# Tuning a minibinder against an Enterobacterales periplasmic protein

The target is a periplasmic protein from Enterobacterales.

Target sequence: MWHTLLNWPWGTVWSAVSALGSIVTVTLGFWAMNVWRRQEALKAKMALKMAVADYSNALSQLPLSLSRNVRIEKRAELRELNHKLNAVNNAFLICEHMLEKYPRVNSGCRSLSVAHKEYIRMRDNSIQAKYICHNILSEQFVFK

Starting binder: SFEELIEKLMEMTGEPEDEARDIAENIIAEVAMAKDEEDQRDVVVFFWQANGVFQYSDEEVDEGVRLAKEGRPELEAQRAASGHN

Predicted starting complex, target first:
């Protein structure tokens, strides 16, 4: 009557352990891929935020208002500002789908181009462009 | 000509005619105040970049300068006719 205990299906137990190990491995692999995709989204959003900060810093070093003589005198600095706005617009395009939840950042990036044109055209001072930059930079969109 | 410069700006920038006309007037004025030919090219490039145009050839820039120089007497004549009343 003692033979029954020796016939325990140890092969079935080992197969179950192996199956669980495989499931855990696939699950960890899938989880790691999802973490990596979130890191790429973070990099894109951070690049946008950095581009806006760089534009804002350049704008702060320029006169509040432009006149024709000041615009001519500062043309090199204003060309650099144009390039920094282009960098913002390029970073914004890269982020296009990632900003669906952040309409203020989305609309802010679109409005910044308009405010920049108005400043360059001497129709407005730089306050509106600075305000838009401040609003974008104060939003918590990178880690969400 | 002045009108040709406006049409080129509308095509390149996508701005409406009234904005393109304002840009063209500024280009003409600042090209006229430029020190040399390289500065004239810099004026054209500046206003294009300010309005979102970053892709252009050297030939397109030279055409912009030429149109600005050709448009100056036409613009001055239009302002004289308008501003004498």
């Amino acid at each position: 009557m003692w033979h029954t205990l020796l016939n325990w299906p140890w092969g079935t137990v080992w197969s179950a352990v192996s199956a669980l190990g495989s499931i855990v491995t696939v699950t960890l692999g899938f989880w790691a891929m999802n973490v990596w995709r979130r890191q790429e989204a973070l990099k894109a959003k951070m690049a946008l935020k950095m581009a806006v900060a760089d534009y804002s810093n350049a704008l702060s070093q320029l006169p509040l208002s432009l006149s024709r003589n000041v615009r001519i005198e500062k043309r090199a600095e204003l060309r650099e500002l144009n390039h920094k706005l282009n960098a913002v617009n390029n970073a914004f395009l890269i982020c296009e789908h990632m900003l669906e939840k952040y309409p203020r950042v989305n609309s802010g990036c679109r409005s910044l181009s308009v405010a920049h044109k108005e400043y360059i055209r001497m129709r407005d001072n730089s306050i509106q462009a600075k305000y838009i930059c401040h609003n974008i930079l104060s939003e918590q969109f990178v880690f969400k | 000509s002045f009108e040709e410069l406006i049409e080129k700006l509308m095509e390149m920038t996508g701005e409406p005619e009234d904005e393109a006309r304002d840009i063209a007037e500024n280009i003409i004025a600042e090209v006229a105040m430029a020190k040399d030919e390289e500065d004239q090219r810099d004026v054209v490039v500046f206003f294009w970049q300010a309005n979102g145009v970053f892709q252009y050839s050297d030939e397109e820039v030279d055409e912009g300068v030429r149109l600005a120089k050709e448009g100056r007497p036409e613009l001055e004549a239009q302002r004289a006719a308008s501003g004498h009343n």

All structures and effects on binding described here are computer predictions, not laboratory measurements.

## Helix 3 and the surrounding charges

Problem: What do the binder mutations M33R, F46W and F54P do together? M33 touches target I72, F46 nestles among target R71, R75, L78, R79 and I120, and F54 rests against target N82, H83 and N86.

Solution: The variant scores far below the starting design, with no reliable binding mode. Added positive charge near target arginines, a bulkier ring and a lost aromatic contact could each contribute.

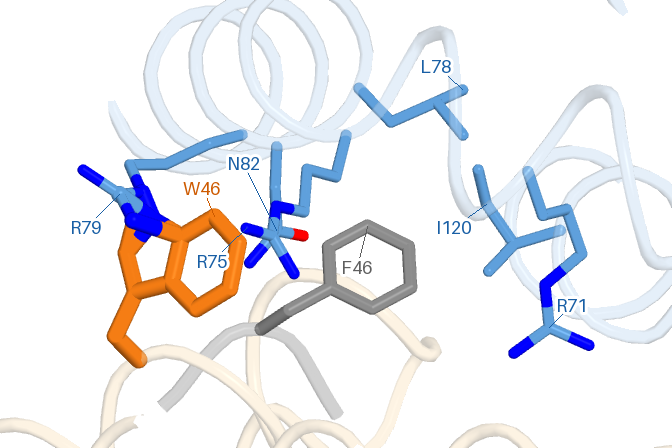
F46W beside target R71, R75, L78, R79, N82 and I120, with the old side chain gray, the new one orange and target residues blue. Only one of the repeated predictions is pictured each time, with dashes for its possible hydrogen bonds; a bond that most other predictions lack is treated as absent in the text.

Problem: How do E19D and D39I fare? E19 forms salt bridges with target R121 and R123, and D39 with R75.

Solution: The pair is predicted to destabilize the complex. D19 keeps both bridges while I39 only grazes R75, so the lost charge at 39 is the likelier cause.

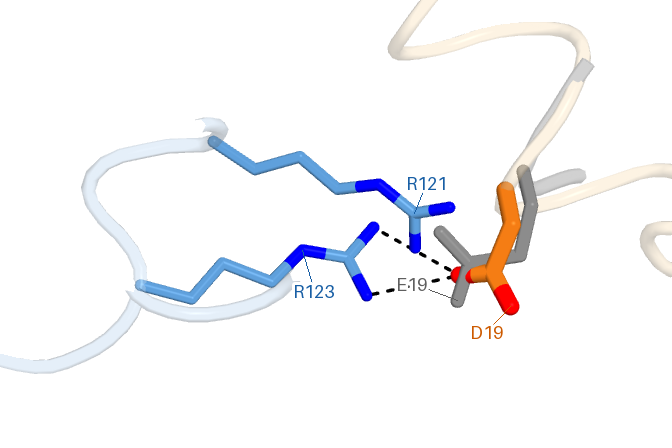
E19D with target R121 and R123.

Problem: What about F46Y with Q49G? F46 lies between the target's arginines, L78 and I120, while Q49 hydrogen-bonds to target R79 and touches N82.

Solution: A large destabilization is predicted. Y46 keeps most contacts but loses I120, and G49 gives up R79 and hardly reaches N82. Either loss might loosen helix 3.

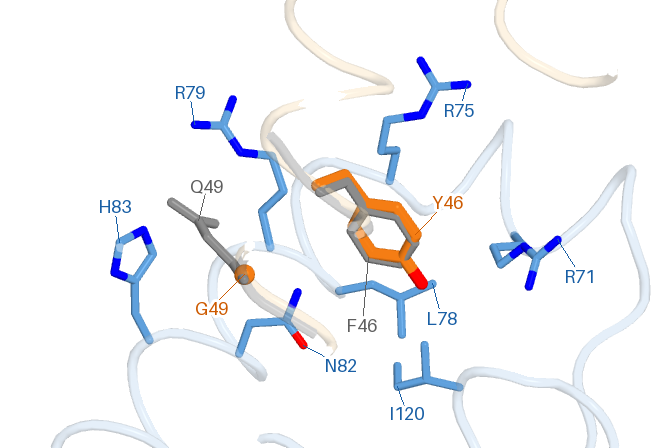
F46Y and Q49G near target R79, N82 and I120.

Problem: What follows from E15S, N26D and Q49D? E15 pairs with target K117 and R121, N26 hydrogen-bonds to R68 and R71, and Q49 to R79.

Solution: This variant scores far below the running best, still the starting design. D26 bridges to R68 and R71, and D49 to R79. However, S15 loses contact, binder E19 releases R123, and binder D42 releases R75 and R79. The new charge pairs apparently cannot replace the old ones.

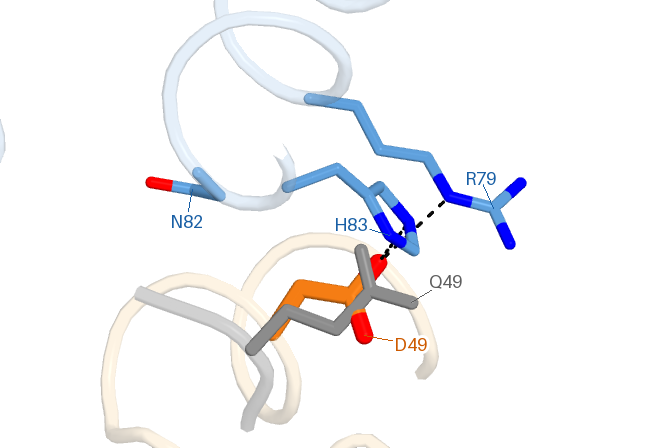
Q49D with target R79, N82 and H83.

## Helix 2 and the arginines it faces

Problem: How does the binder take E19K, D39Y and F47N? E19 bridges to target R121 and R123, D39 to R75, and F47 leans on R71.

Solution: The trio is predicted to destabilize the complex severely, and no dependable arrangement emerges. Removing two acids and adding a lysine probably suits this positive surface poorly.

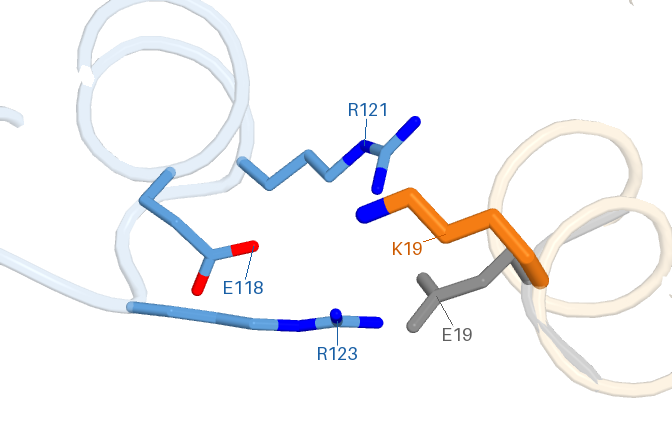
E19K laid onto the earlier design's pose, near target E118, R121 and R123.

Problem: And I23L, E30L and F47N? I23 brushes target R121, E30 bridges to R68, R71 and R75 and touches I72, and F47 contacts R71.

Solution: The variant falls far below the running best, its placement uncertain. Leucine cannot make E30's salt bridges, though F47N, shared with the previous variant, is also a suspect.

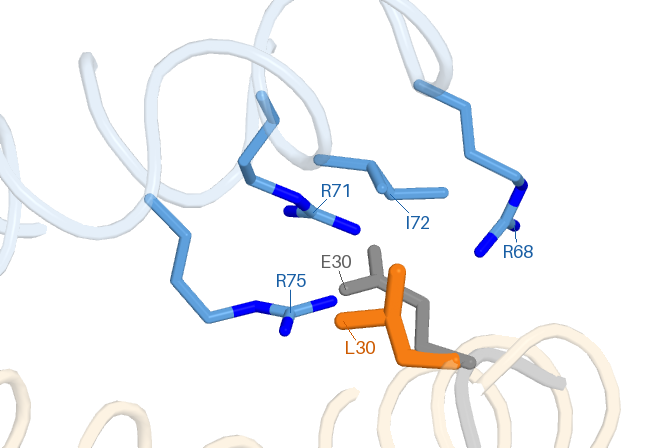
E30L laid onto the earlier design's pose, near target R68, R71, I72 and R75.

Problem: What happens with E30D and N51S? E30 reaches target R68, R71, I72 and R75, and N51 hydrogen-bonds to R121.

Solution: The pair is predicted to stabilize the complex and becomes the running best. D30 bridges only to R71, and S51 keeps the R121 bond. Binder I23, N26 and A29 now rest against R121, R71 and R68 respectively, although N26 loses its bond to R68. The shorter side chains may let helix 2 settle closer.

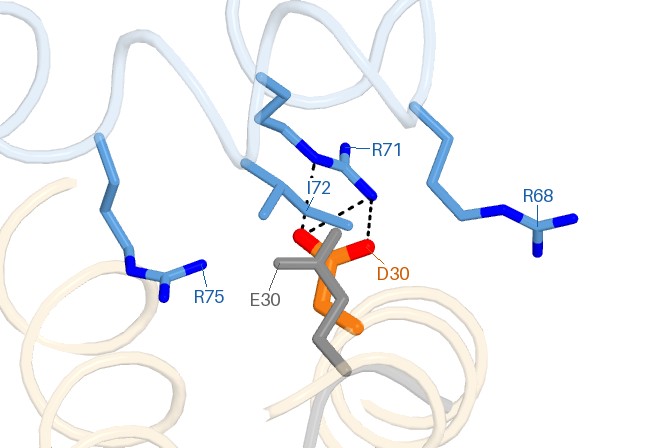
E30D with target R68, R71, I72 and R75.

Problem: Where do E15I, N26H and F47Y lead? E15 pairs with target K117 and R121, N26 hydrogen-bonds to R71, and F47 touches R71 and I120.

Solution: They score far below the running best, without a trustworthy docking. Isoleucine cannot form salt bridges, and the larger residues may crowd R71, but these effects cannot be separated.

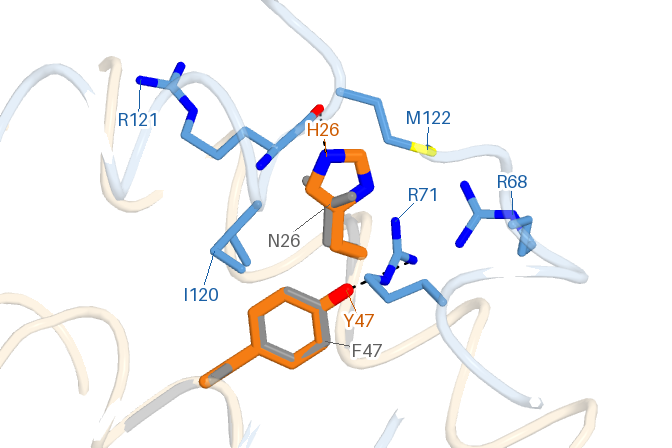
N26H and F47Y near target R68, R71, I120 and R121.

## Along helix 3 and back to the R68 edge

Problem: What do D42M and F54W change? D42 bridges to target R75 and R79, and F54 covers N82, H83 and N86.

Solution: The variant scores about level with the running best and is not kept. M42 lies against R79, and W54 retains phenylalanine's partners. Nonpolar contact may offset the lost salt bridges.

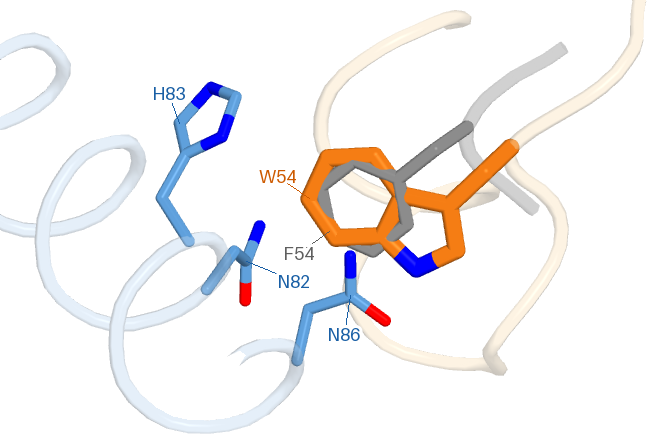
F54W with target N82, H83 and N86.

Problem: How about D42N with A50V? D42 pairs with target R75 and R79, and A50 touches I120.

Solution: The complex is predicted to be strongly destabilized. N42 hydrogen-bonds to R79, and V50 presses on K117 and I120. Since the previous variant tolerated an uncharged 42, crowding by the branched valine is a plausible cause.

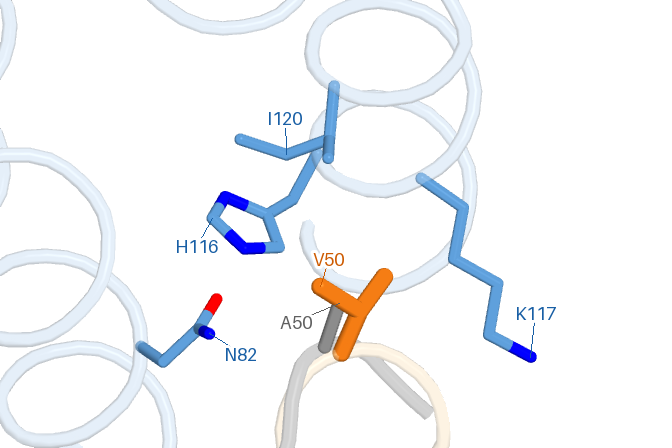
A50V with target N82, H116, K117 and I120.

Problem: What comes of A29N and M33I? A29 touches target R68, and M33 spans R68 and I72.

Solution: This variant scores below the running best. N29 stays against R68 and adds a hydrogen bond involving backbone, while I33 keeps only I72. This edge may prefer a small residue at 29 and a long, flexible one at 33.

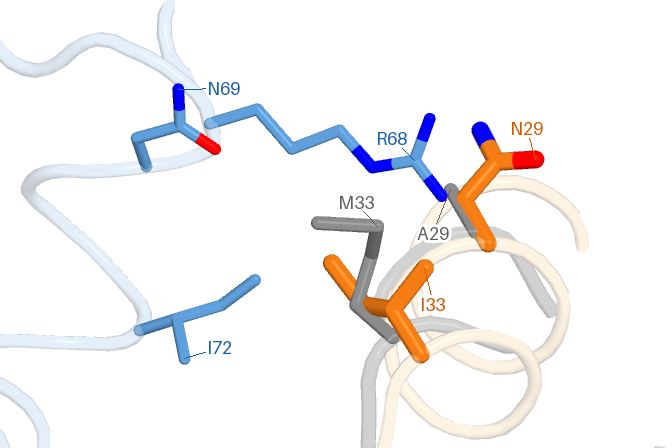
M33I and A29N with target R68, N69 and I72.

Problem: What is the effect of D30E, D42E and F54H? D30 bridges to target R71, D42 to R75 and R79, and F54 touches N82, H83 and N86.

Solution: Together they are predicted to destabilize the complex. E30 regains its former partners, but binder N26 and A29 lose their snug fit against R71 and R68. E42 keeps only R79, and H54 only N86. The extra salt bridges at 30 seem not to repay these losses.

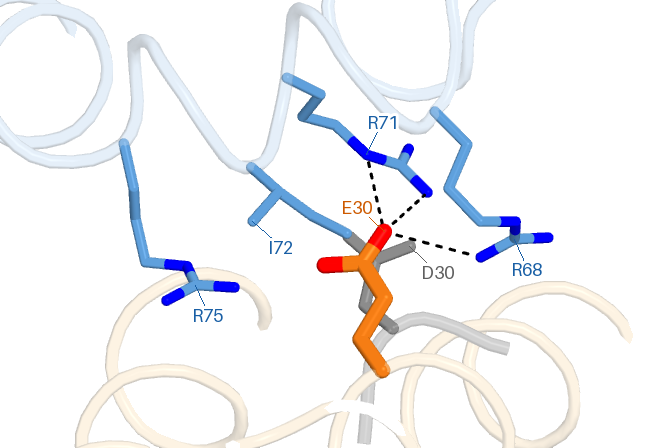
D30E with target R68, R71, I72 and R75.

Problem: Do F2L, W48F and S51N matter? Neither F2 nor W48 consistently touches the target, and S51 hydrogen-bonds to target R121.

Solution: The predicted stability is essentially unchanged, so the running best stays. L2 and F48 remain off the interface, and N51 keeps the bond, though binder E15 loses R121. This hints that E30D mattered more than N51S in the earlier gain.

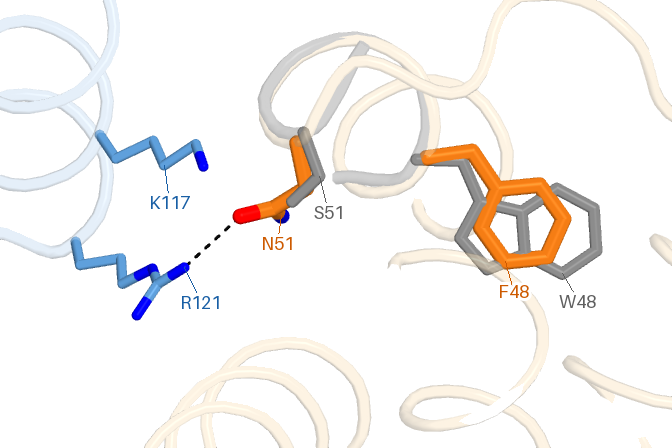
S51N and W48F near target K117 and R121.

## Around target R79 and N82

Problem: How do E15V, V45A and F46N play out? E15 pairs with target K117 and R121, V45 touches R79, and F46 contacts R71, R75, L78, R79, N82 and I120.

Solution: The variant scores far below the running best, and the model cannot place it reliably. Losing salt bridges and nonpolar surface at once probably leaves too little to hold it.

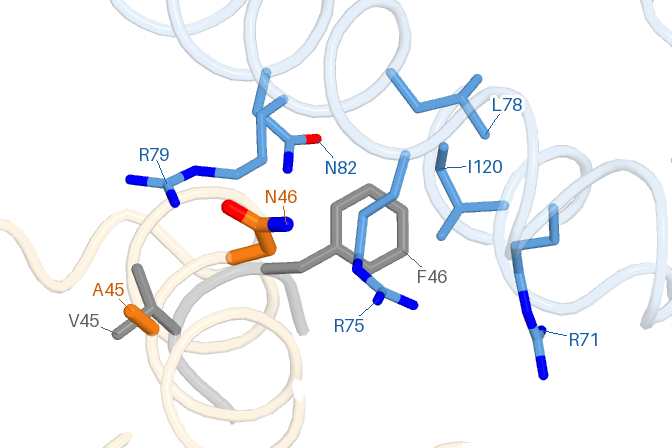
F46N and V45A laid onto the earlier design's pose, near target L78, R79 and I120.

Problem: What about L5F, A29G and Q49E? L5 has no lasting target contact, A29 touches target R68, and Q49 now rests only against N82.

Solution: The variant scores above the running best and replaces it. E49 adds a salt bridge to R79 while keeping N82, G29 just skims R68, and F5 stays off the interface. The bridge is an appealing explanation but is not isolated, and D49 made one too in a variant that fared poorly.

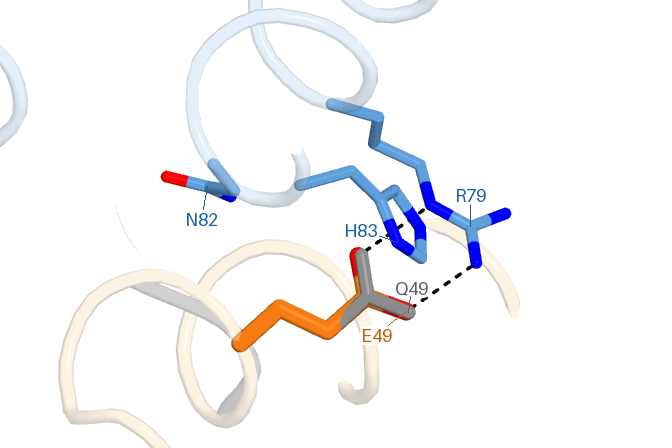
Q49E with target R79, N82 and H83.

Problem: What results from M33Q and F46L? M33 lies against target R68 and I72, and F46 reaches from R71 across to N82 and I120.

Solution: The variant roughly ties the running best and is not adopted. Q33 keeps R68 and hydrogen-bonds to target N69. L46 loses R75 and I120 but holds R71, L78, R79 and the backbone hydrogen bond with N82. A smaller hydrophobic residue seems adequate, perhaps helped by binder D39 and V45 settling against R75 and R79.

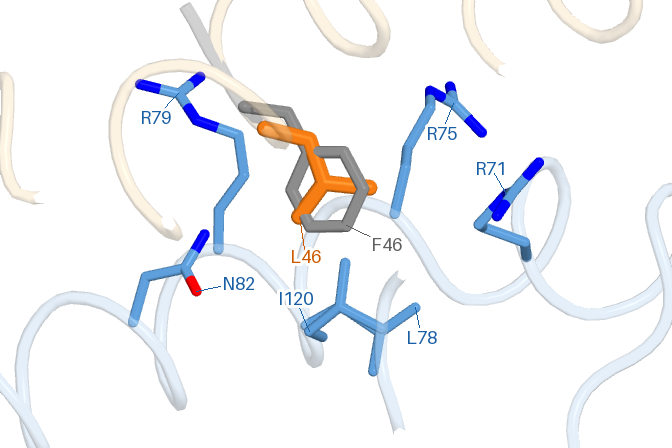
F46L with target R71, R75, L78, R79, N82 and I120.

Problem: How does the interface respond to F47R, E49W and A50V? F47 touches target R71 and I120, E49 bridges to R79, and A50 sits just within reach of N82, H116, K117 and I120.

Solution: A steep loss of stability is predicted, with no credible bound arrangement. R47 might repel R71, W49 cannot form the salt bridge, and V50 may again be too bulky.

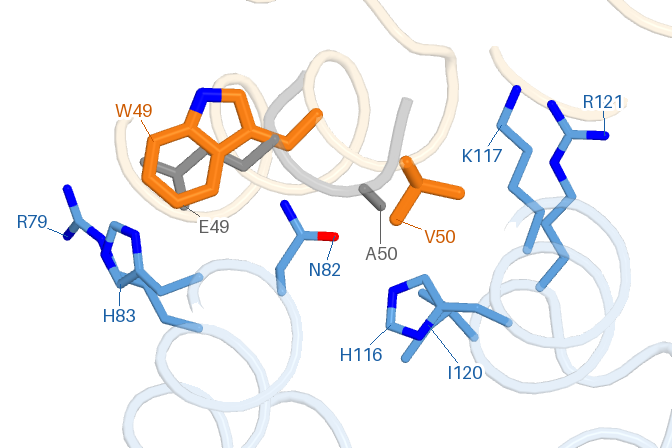
E49W and A50V near target R79, N82, H116 and I120.

## The loops and their neighbors

Problem: What do D22K and F54Q bring? D22 pairs with target R121 and R123, and F54 covers N82, H83 and N86.

Solution: They score below the running best. K22 puts positive charge beside R123. Q54 keeps N86 and hydrogen-bonds to target N90 but leaves N82 and H83. Repulsion and the missing ring probably outweigh binder E49's new contacts with H83.

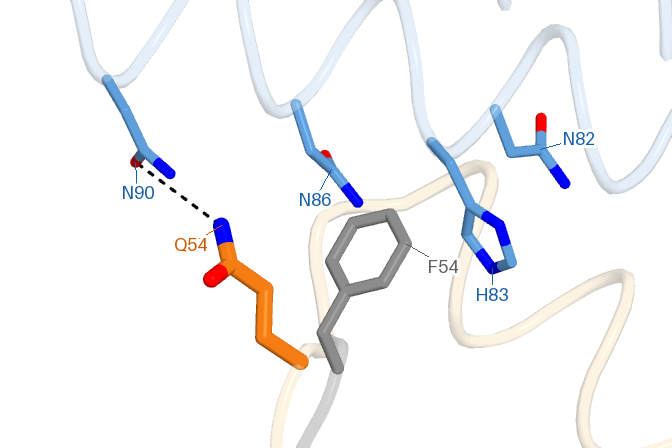
F54Q with target N82, H83, N86 and N90.

Problem: What happens when E15S accompanies F46N? E15 bridges to target K117 and R121, and F46 fills the space around L78 and I120.

Solution: This pair is predicted to destabilize the complex. S15 loses contact. N46 hydrogen-bonds to R75's backbone and keeps R79 and the backbone bond with N82, but loses R71, L78 and I120. Polar bonding appears unable to make up for the missing ring and acid.

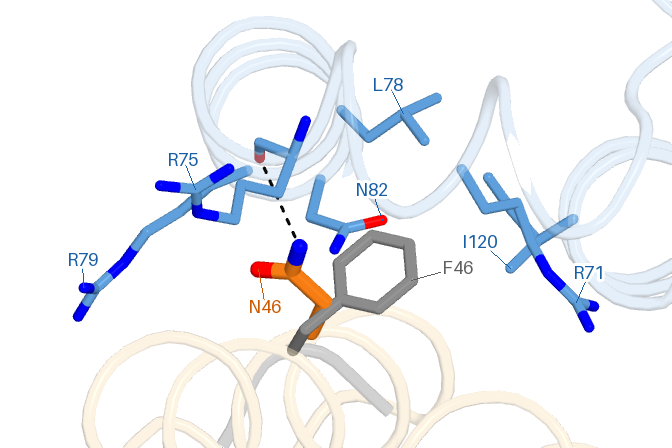
F46N with target R71, R75, L78, R79, N82 and I120.

## What this target wants

The best design overall carries L5F, A29G, E30D, Q49E and N51S. It scores above the start, with a confidently predicted interface.

Final binder: SFEEFIEKLMEMTGEPEDEARDIAENIIGDVAMAKDEEDQRDVVVFFWEASGVFQYSDEEVDEGVRLAKEGRPELEAQRAASGHN

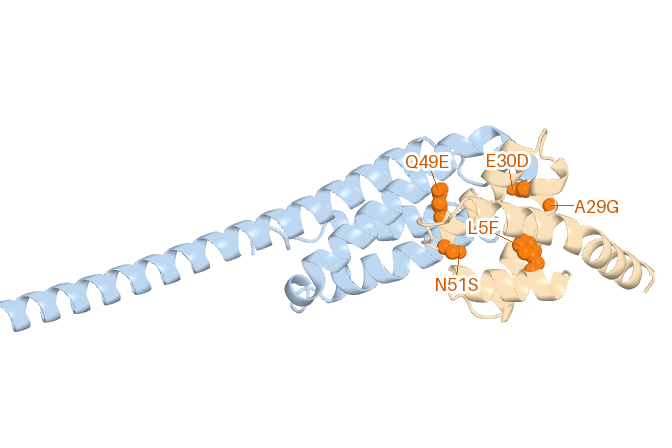
The whole final complex, with the target pale blue, the binder pale orange and side chains that differ from the start as orange spheres.

The predictions favor acids facing this arginine-rich surface: binder E15, E19 and D22 toward target K117, R121 and R123, a short D30 toward R68 and R71, and D39, D42 and E49 toward R75 and R79. Position 42 looks negotiable, since methionine is tolerated alongside W54.

Within this charged rim, they favor phenylalanine or leucine at binder position 46 against target L78, phenylalanine at 47 against R71 and I120, and a large aromatic at 54 over N82, H83 and N86. Positions 29 and 50 seem best kept small, and 33 long and flexible.

The predictions disfavor positive residues near the target's arginines, loss of the acid at 15, asparagine at 46 or 47, and valine at 50. Because mutations were always tested in groups, each single-position preference remains an inference.